A phenylalanine in a surface loop anchored this site on a bacterial SDR family oxidoreductase, with the end of a helix just beside it. The binder was a nanobody, numbered here sequentially along its chain.

Target sequence: MKVAFVSGNSKGIGRSITLRLISKGYLVPIHYRSSEKEARELKEYILKTYQIELPTIKADLMIIDEVKRLSNFIIENYGFIDVLVNNVGDYLYKNILELSIEEWNYIINSNLNTAFNLTQSLLSFIKRRIVFMGFAGTDKVKAYPFTTAYNVAKTGLLIYAKSLAKMLASKNITVNVIGVGVAENSITKPINEIPMKRTAKLEEICDLLEFLISEKADYITGQLIEISGAWKL

Starting nanobody: EVQLVESGGGLVQPGGSLRLSCAASGGTFTDYYYGWFRQAPGKEREFVAAIDPEYGATAYADSVKGRFTISADNSKNTAYLQMNSLKPEDTAVYYCAKKRPGLPADWGQGTLVTVSS

The predicted pose of the binder on its target:
């Protein structure tokens, strides 16, 4: 019996990953912060399609007591988890000269600290894989005048992922970052900037995730792997 | 159905050692995760250690890291808790539990560990 936890999986890329993992025999509880309707709809869809009843769990991963409650729930109901996918994070497009202290702290918290809080709380119970959802260019230190807080948070996430990879390698736990470019569900689609002249399909992102969590990827750890159609290279 | 029988409790002096055993009968031992929990008088039950006997993955509460070691002998269908450097604070009834992901845990009857001079 294999278990995966995908944070913020009621919609978007997280939902697609969850459905892929369920189709591969994983138990994947449904987590949300504010998207209760989407979480309930996903639960109903999974029950109808796979005849599996999975719990929905509300938790804001920026709030430590809620992270503790979520982690205790996972440990009590599943024991160990095979795969952790850190997918929670809010995006803000705003001129750095107009960004408030509160907006900065929120973006750092939602993209970096949520992943840290969750991963640390489950660390002793993860058996095989940790994956962080990043963006194409997560490893590039340069000017990002309209996405500064987001880029700082995701670069910090890569440093955290590499540190975990190094320290967990002796336990055969791999830790990687998927750097997503422009996905088919993105609000903005700058297709003219993408050399492949299209967005990524969500199923292509799921294919990369499935590979990284497979035994075929046992020697791949500490890496940012971009799935971007060569966007912003 | 798998039954759980704990043994190995008793009275020990501070700094001493004990080994608890959790023998499982019926079913396939490696289909389950095994854990030790403890409950001191007047306190809530707390997690101590867990093992996945198929893959050897282990987890520990911070209060016991470095002093306690969980292990499993798959040929004997038994999980063990080696408790070293025991402290009076370790005094409790120790319970073995087995668990399949997504299903309720099954519990043993408990074995008393008393650490006192």
């Amino acid at each position: 019996m294999k278990v995966a936890f995908v944070s913020g999986n009621s919609k978007g890329i997280g939902r697609s990953i969850t459905l892929r993992l369920i189709s591969k025999g994983y138990l994947v509880p449904i987590h949300y912060r504010s998207s209760e309707k989407e979480a309930r709809e996903l639960k109903e869809y999974i029950l109808k399609t796979y005849q599996i009843e999975l719990p929905t769990i509300k938790a804001d991963l920026m709030i430590i007591d809620e992270v503790k409650r979520l982690s205790n729930f996972i440990i009590e109901n599943y024991g160990f988890i095979d795969v952790l996918v850190n997918n929670v994070g809010d995006y803000l497009y705003k001129n750095i000269l107009e960004l408030s202290i509160e907006e900065w702290n929120y973006i750092i918290n939602s993209n970096l600290n949520t992943a840290f809080n969750l991963t640390q709380s489950l660390l002793s119970f993860i058996k095989r894989r940790i994956v962080f959802m990043g963006f194409a260019g997560t490893d590039k230190v340069k000017a990002y005048p309209f996405t500064t807080a987001y880029n700082v948070a995701k670069t910090g996430l890569l440093i955290y992922a590499k540190s975990l990879a190094k320290m967990l390698a002796s336990k055969n736990i791999t830790v990687n970052v998927i750097g997503v470019g422009v996905a088919e569900n993105s609000i903005t689609k700058p297709i003219n900037e993408i050399p492949m002249k299209r967005t990524a399909k969500l199923e292509e992102i799921c294919d990369l995730l499935e590979f990284l969590i497979s035994e075929k990827a046992d020697y791949i750890t500490g890496q940012l792997i971009e799935i971007s159609g060569a966007w912003k290279l | 159905e798998v039954q759980l029988v704990e043994s190995g409790g008793g009275l020990v002096q501070p700094g001493g050692s004990l080994r608890l055993s959790c023998a499982a009968s019926g079913g396939t031992f490696t289909d389950y995760y095994y854990g030790w929990f403890r409950q001191a008088p007047g306190k809530e039950r707390e997690f101590v250690a867990a093992i996945d006997p198929e893959y050897g993955a282990t987890a520990y509460a911070d209060s016991v890291k470095g002093r306690f070691t969980i292990s499993a002998d798959n040929s004997k269908n038994t999980a063990y808790l080696q408790m070293n450097s025991l402290k009076p604070e370790d005094t409790a009834v120790y319970y073995c539990a087995k668990k399949r992901p997504g299903l309720p845990a099954d519990w043993g009857q408990g074995t008393l560990v008393t650490v006192s001079s």

Every gain, loss or tie described here was estimated by computation, as was every structure, and none was measured.

At the start, that phenylalanine, target Phe80, was cradled by the binder's Tyr33, Ala50, Asp52, Ala57 and Ala59, while CDR3 lay along target Glu76, Asn77 and Tyr78. Each step made one mutation in the incumbent, the best design up to that point.

## Step 1: Gly102Glu

Gly102Glu, in CDR3, was predicted to impair binding severely. The glycine had shared a backbone hydrogen bond with target Asn77, whereas the variant could not be placed reliably. Glutamate's length or charge may have been unwelcome, but there were no trustworthy contacts to check.

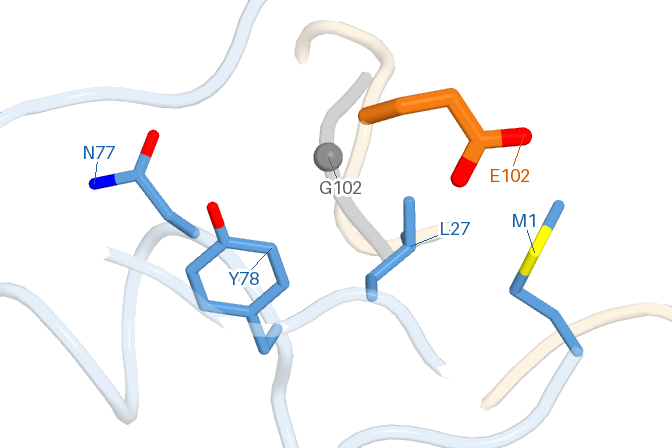
Gly102Glu laid onto the earlier pose, with the old residue gray, the new one orange, and target Met1, Leu27, Asn77 and Tyr78 blue. Each close-up shows one of several predicted models, with close polar atoms joined by dashes; the text follows the consensus of the predictions, so the two can differ.

## Step 2: Lys99Ile

Lys99Ile, also in CDR3, was predicted to improve binding and was carried forward. Lysine had rested on target Glu76 and Asn77, hydrogen-bonding to the Glu76 backbone. Isoleucine instead met target Tyr78 and Gly79, while framework Phe37 and Phe47 reached target Glu76 and Ile75, respectively. A compact hydrophobic side chain probably let the surfaces settle together.

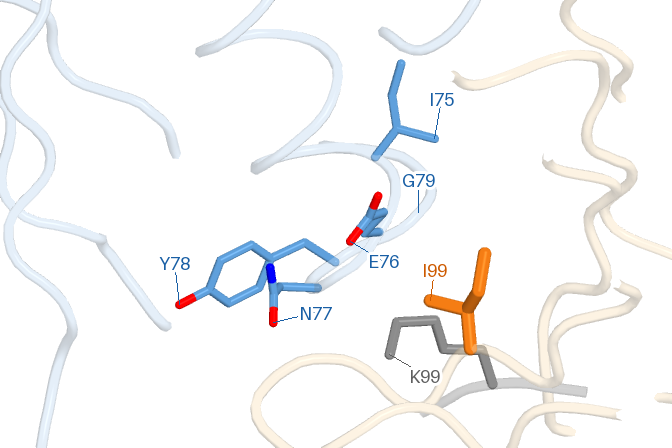
Lys99Ile beside the target stretch from Ile75 to Gly79.

## Step 3: Ala50Leu

In CDR2, Ala50Leu improved predicted binding and joined the incumbent. Alanine had reached only target Phe80, but leucine also covered Gly79 and Phe125. Filling this hydrophobic space apparently outweighed losing the salt bridge between binder Asp52 and target Lys127.

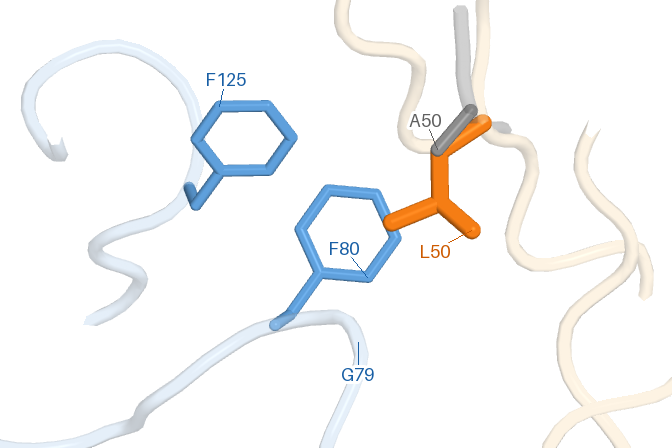
Ala50Leu with target Gly79, Phe80 and Phe125.

## Step 4: Ile51Val

Next door, Ile51Val left predicted binding essentially unchanged, and the incumbent stood. Either residue merely grazed target Phe80, so the missing carbon probably mattered little.

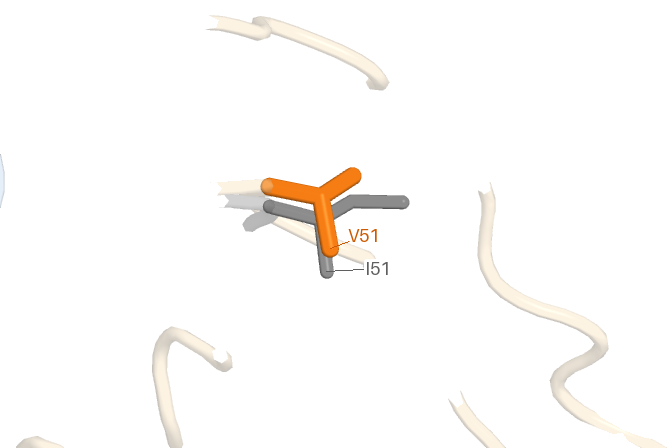
Ile51Val, with no target residue near enough to draw.

## Step 5: Ile99Phe

Ile99Phe was predicted to impair binding greatly. The incumbent's isoleucine lay against target Glu76 and Tyr78, and phenylalanine added Asn77 and Gly79. However, binder Tyr33 lost its hold on target Tyr78 and Gly79, suggesting that the new ring crowded a useful neighbour.

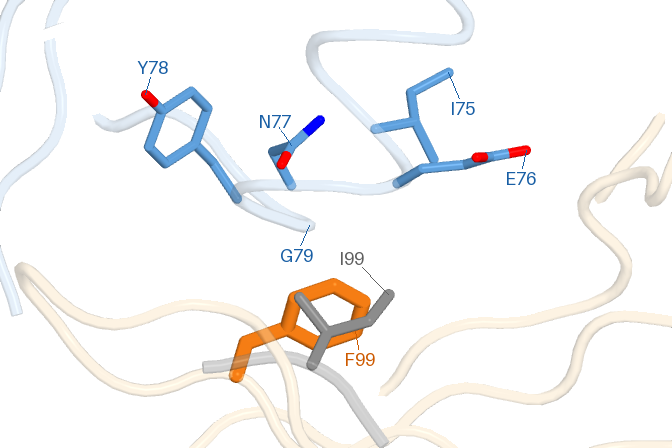
Ile99Phe alongside target Ile75 through Gly79.

## Step 6: Pro101Tyr

The CDR3 mutation Pro101Tyr impaired predicted binding. Proline had nestled against target Val3 and Tyr78. Tyrosine exchanged these for contact with target Met1 and a backbone hydrogen bond to Asn77, seemingly a poor return for the small ring's close fit.

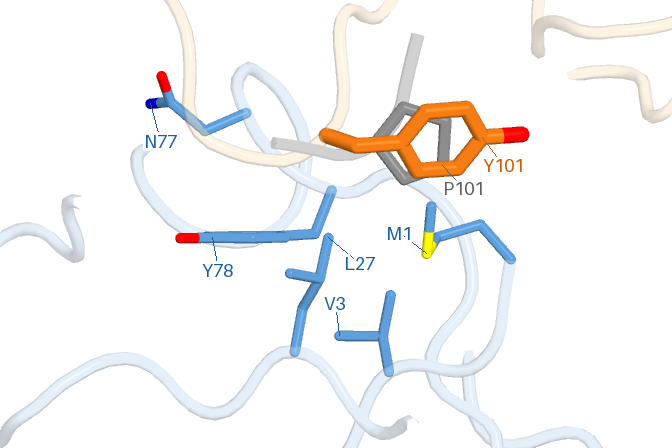
Pro101Tyr among target Met1, Val3, Leu27, Asn77 and Tyr78.

## Step 7: Arg100Pro

With Arg100Pro, modelled binding was impaired, although binder Asp52 regained its salt bridge to target Lys127. Both arginine and proline only brushed target Asn77, so contacts did not explain the loss. Proline may have constrained CDR3 unfavorably.

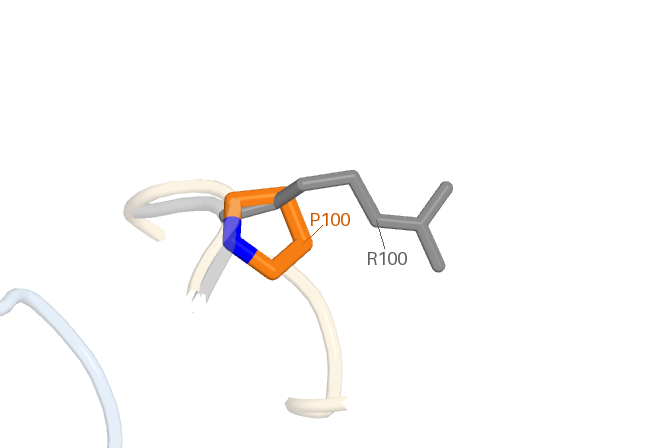
Arg100Pro, with no target residue within drawing range.

## Step 8: Tyr33Leu

Tyr33Leu, in CDR1, was predicted to impair binding. Tyrosine had spread across target Tyr78, Gly79 and Phe80, which leucine scarcely reached. A new salt bridge from framework Glu44 to target Arg69 apparently could not make up for the aromatic surface.

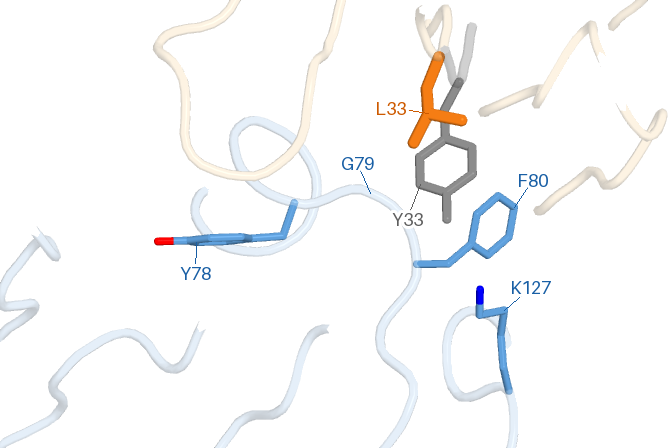
Tyr33Leu with target Tyr78, Gly79, Phe80 and Lys127.

## Step 9: Tyr33Arg

For Tyr33Arg, the predicted impairment was large. Arginine kept contact with target Phe80 and hydrogen-bonded to the Tyr78 backbone, but gave up the ring's broader packing. It also brought positive charge close to target Lys127, probably adding repulsion.

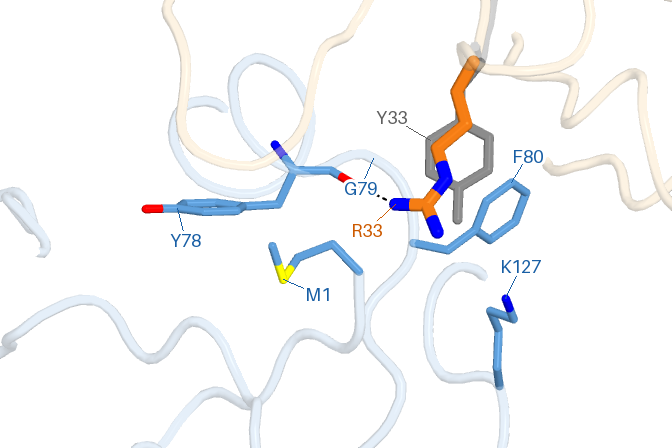
Tyr33Arg near target Met1, Tyr78, Gly79, Phe80 and Lys127.

## Step 10: Ile99Ser

Ile99Ser sharply impaired predicted binding. Where isoleucine had leaned on target Glu76 and Tyr78, serine yielded no dependable model of the complex. It was plausibly too small and polar to supply that packing.

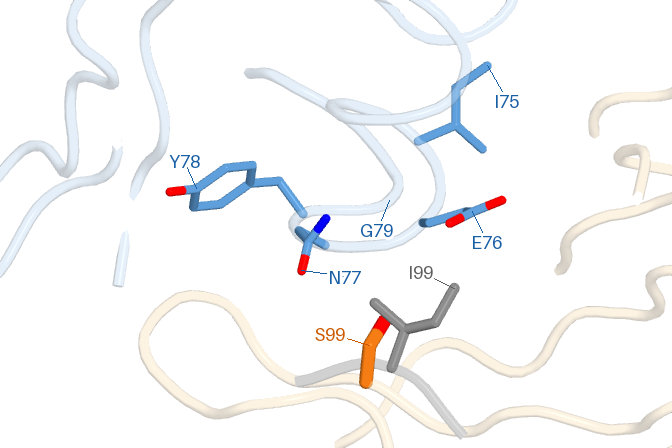
Ile99Ser with target residues Ile75 to Gly79.

## Step 11: Gly102Asn

Gly102Asn was predicted to improve binding, and the variant became the incumbent. Asparagine preserved the backbone hydrogen bond to target Asn77, added packing against Leu27 and Tyr78, and hydrogen-bonded to Tyr78 and the Glu53 backbone. Binder Asp52 also recovered its salt bridge to target Lys127. Unlike glutamate, this shorter, neutral side chain could donate hydrogen bonds, which may explain their opposite outcomes.

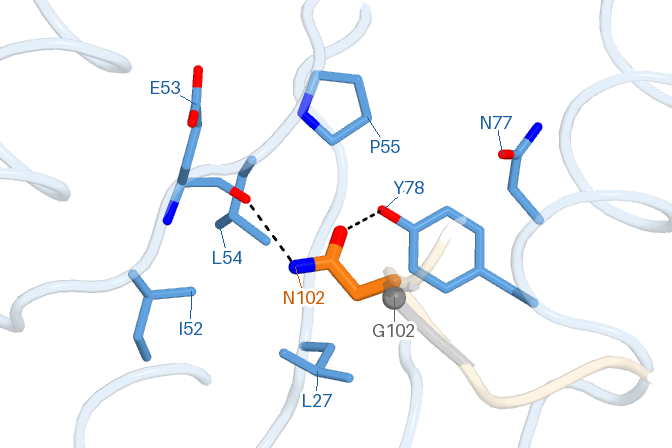
Gly102Asn amid target residues including Leu27, Glu53, Asn77 and Tyr78.

## Step 12: Ala57Leu

Ala57Leu, in CDR2, made no appreciable difference to predicted binding and was not kept. Leucine retained alanine's contact with target Phe80 and extended to Lys127, but touching more of the target brought no evident benefit here.

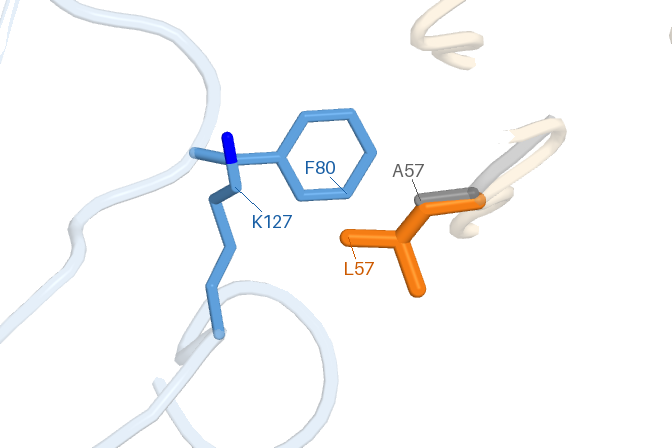
Ala57Leu beside target Phe80 and Lys127.

## Step 13: Arg100Ser

Arg100Ser was predicted to impair binding. Like arginine, serine hardly met target Asn77, but its neighbours suffered: binder Pro101 lost target Tyr78, and binder Asn102 lost target Leu27 and the Glu53 hydrogen bond. Together with the proline result, this suggested that arginine supported the shape of CDR3.

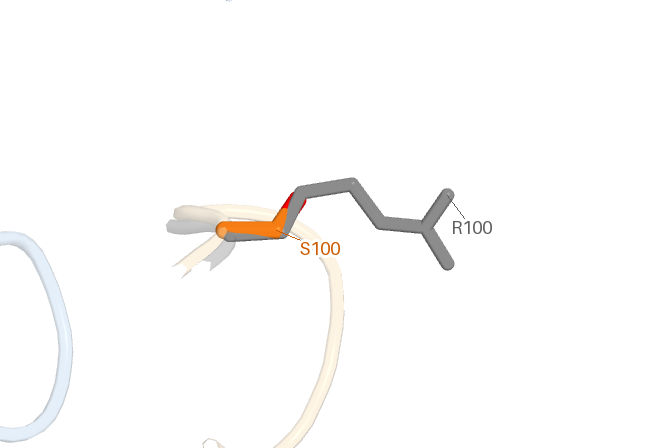
Arg100Ser, with no target residue close enough to appear.

## Step 14: Leu50Met

Predicted binding held about level with Leu50Met, so leucine stayed. Methionine covered the same target residues, Gly79, Phe80 and Phe125, consistent with a patch that accepted either medium-sized hydrophobic side chain.

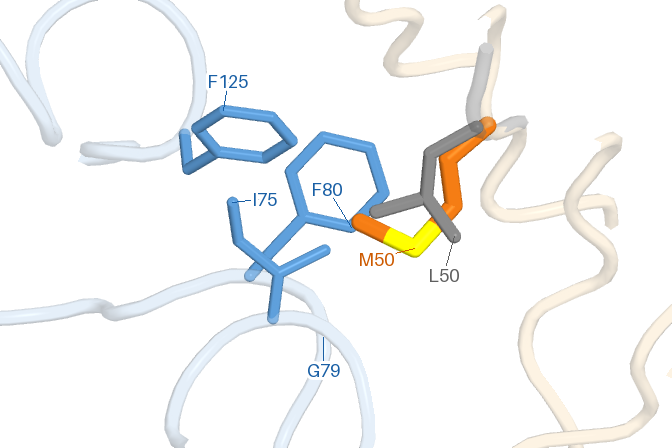
Leu50Met with target Ile75, Gly79, Phe80 and Phe125.

## Step 15: Ile99Tyr

Ile99Tyr was predicted to impair binding heavily. Beyond isoleucine's contacts, tyrosine reached target Asn77 and Gly79 and hydrogen-bonded to the Ile75 backbone. Yet binder Tyr33 lost target Tyr78, as it had with phenylalanine, again pointing to crowding.

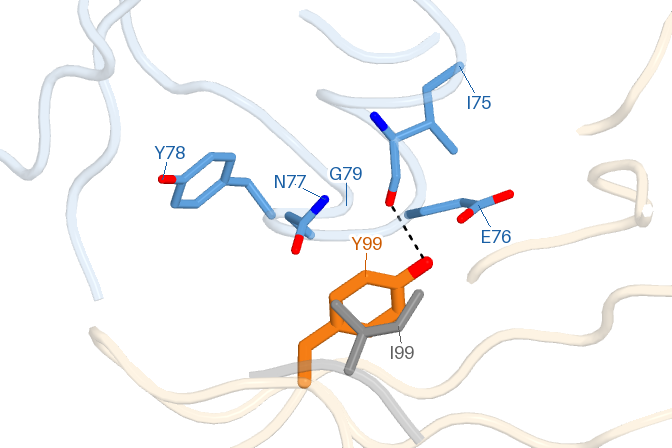
Ile99Tyr along the target segment from Ile75 to Gly79.

## Step 16: Ile99Ser

Ile99Ser, repeated in the incumbent carrying Asn102, again impaired predicted binding severely. No reliable arrangement emerged, suggesting that the asparagine's added bonds could not replace isoleucine's packing against target Glu76 and Tyr78.

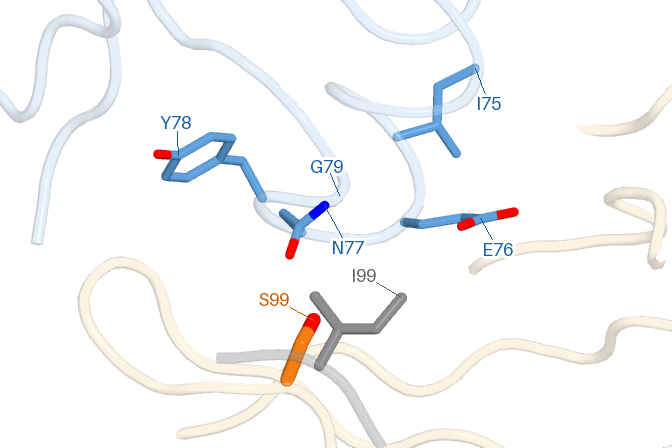
Ile99Ser next to target Ile75, Glu76, Asn77, Tyr78 and Gly79.

## What the predictions favored

The best design combined Lys99Ile, Ala50Leu and Gly102Asn. Together they were predicted to improve binding greatly over the start, and the interface was modelled with confidence.

Final nanobody: EVQLVESGGGLVQPGGSLRLSCAASGGTFTDYYYGWFRQAPGKEREFVALIDPEYGATAYADSVKGRFTISADNSKNTAYLQMNSLKPEDTAVYYCAKIRPNLPADWGQGTLVTVSS

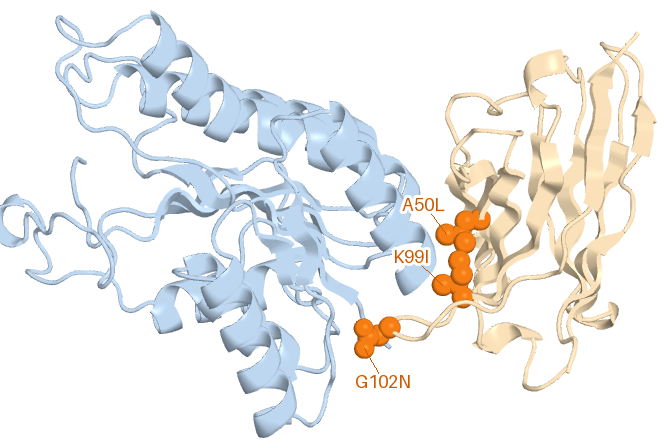
The whole final complex, with the target pale blue, the binder pale orange, and the side chains of binder Leu50, Ile99 and Asn102 as orange spheres.

The predictions favored close, well-sized packing around target Tyr78, Gly79, Phe80 and Phe125. On the binder, that meant an aromatic tyrosine at 33, leucine or methionine at 50, a compact, branched isoleucine at 99 and proline at 101. Position 102 did best with a neutral amide able to hydrogen-bond, and 100 with arginine, despite its minimal contact. Around this core, binder Asp52 paired with target Lys127, framework Phe47 lay on target Ile75 and Phe125, and framework Phe37, Arg45 and Trp107 gathered around target Glu76, though none of these positions was varied. The mutations tried at binder positions 51 and 57 were neutral.

The predictions argued against aromatic bulk or serine at 99, leucine or especially positive charge at 33, proline or serine at 100, tyrosine at 101 and glutamate at 102. Above all, they favored side chains that filled the available space without displacing their neighbours.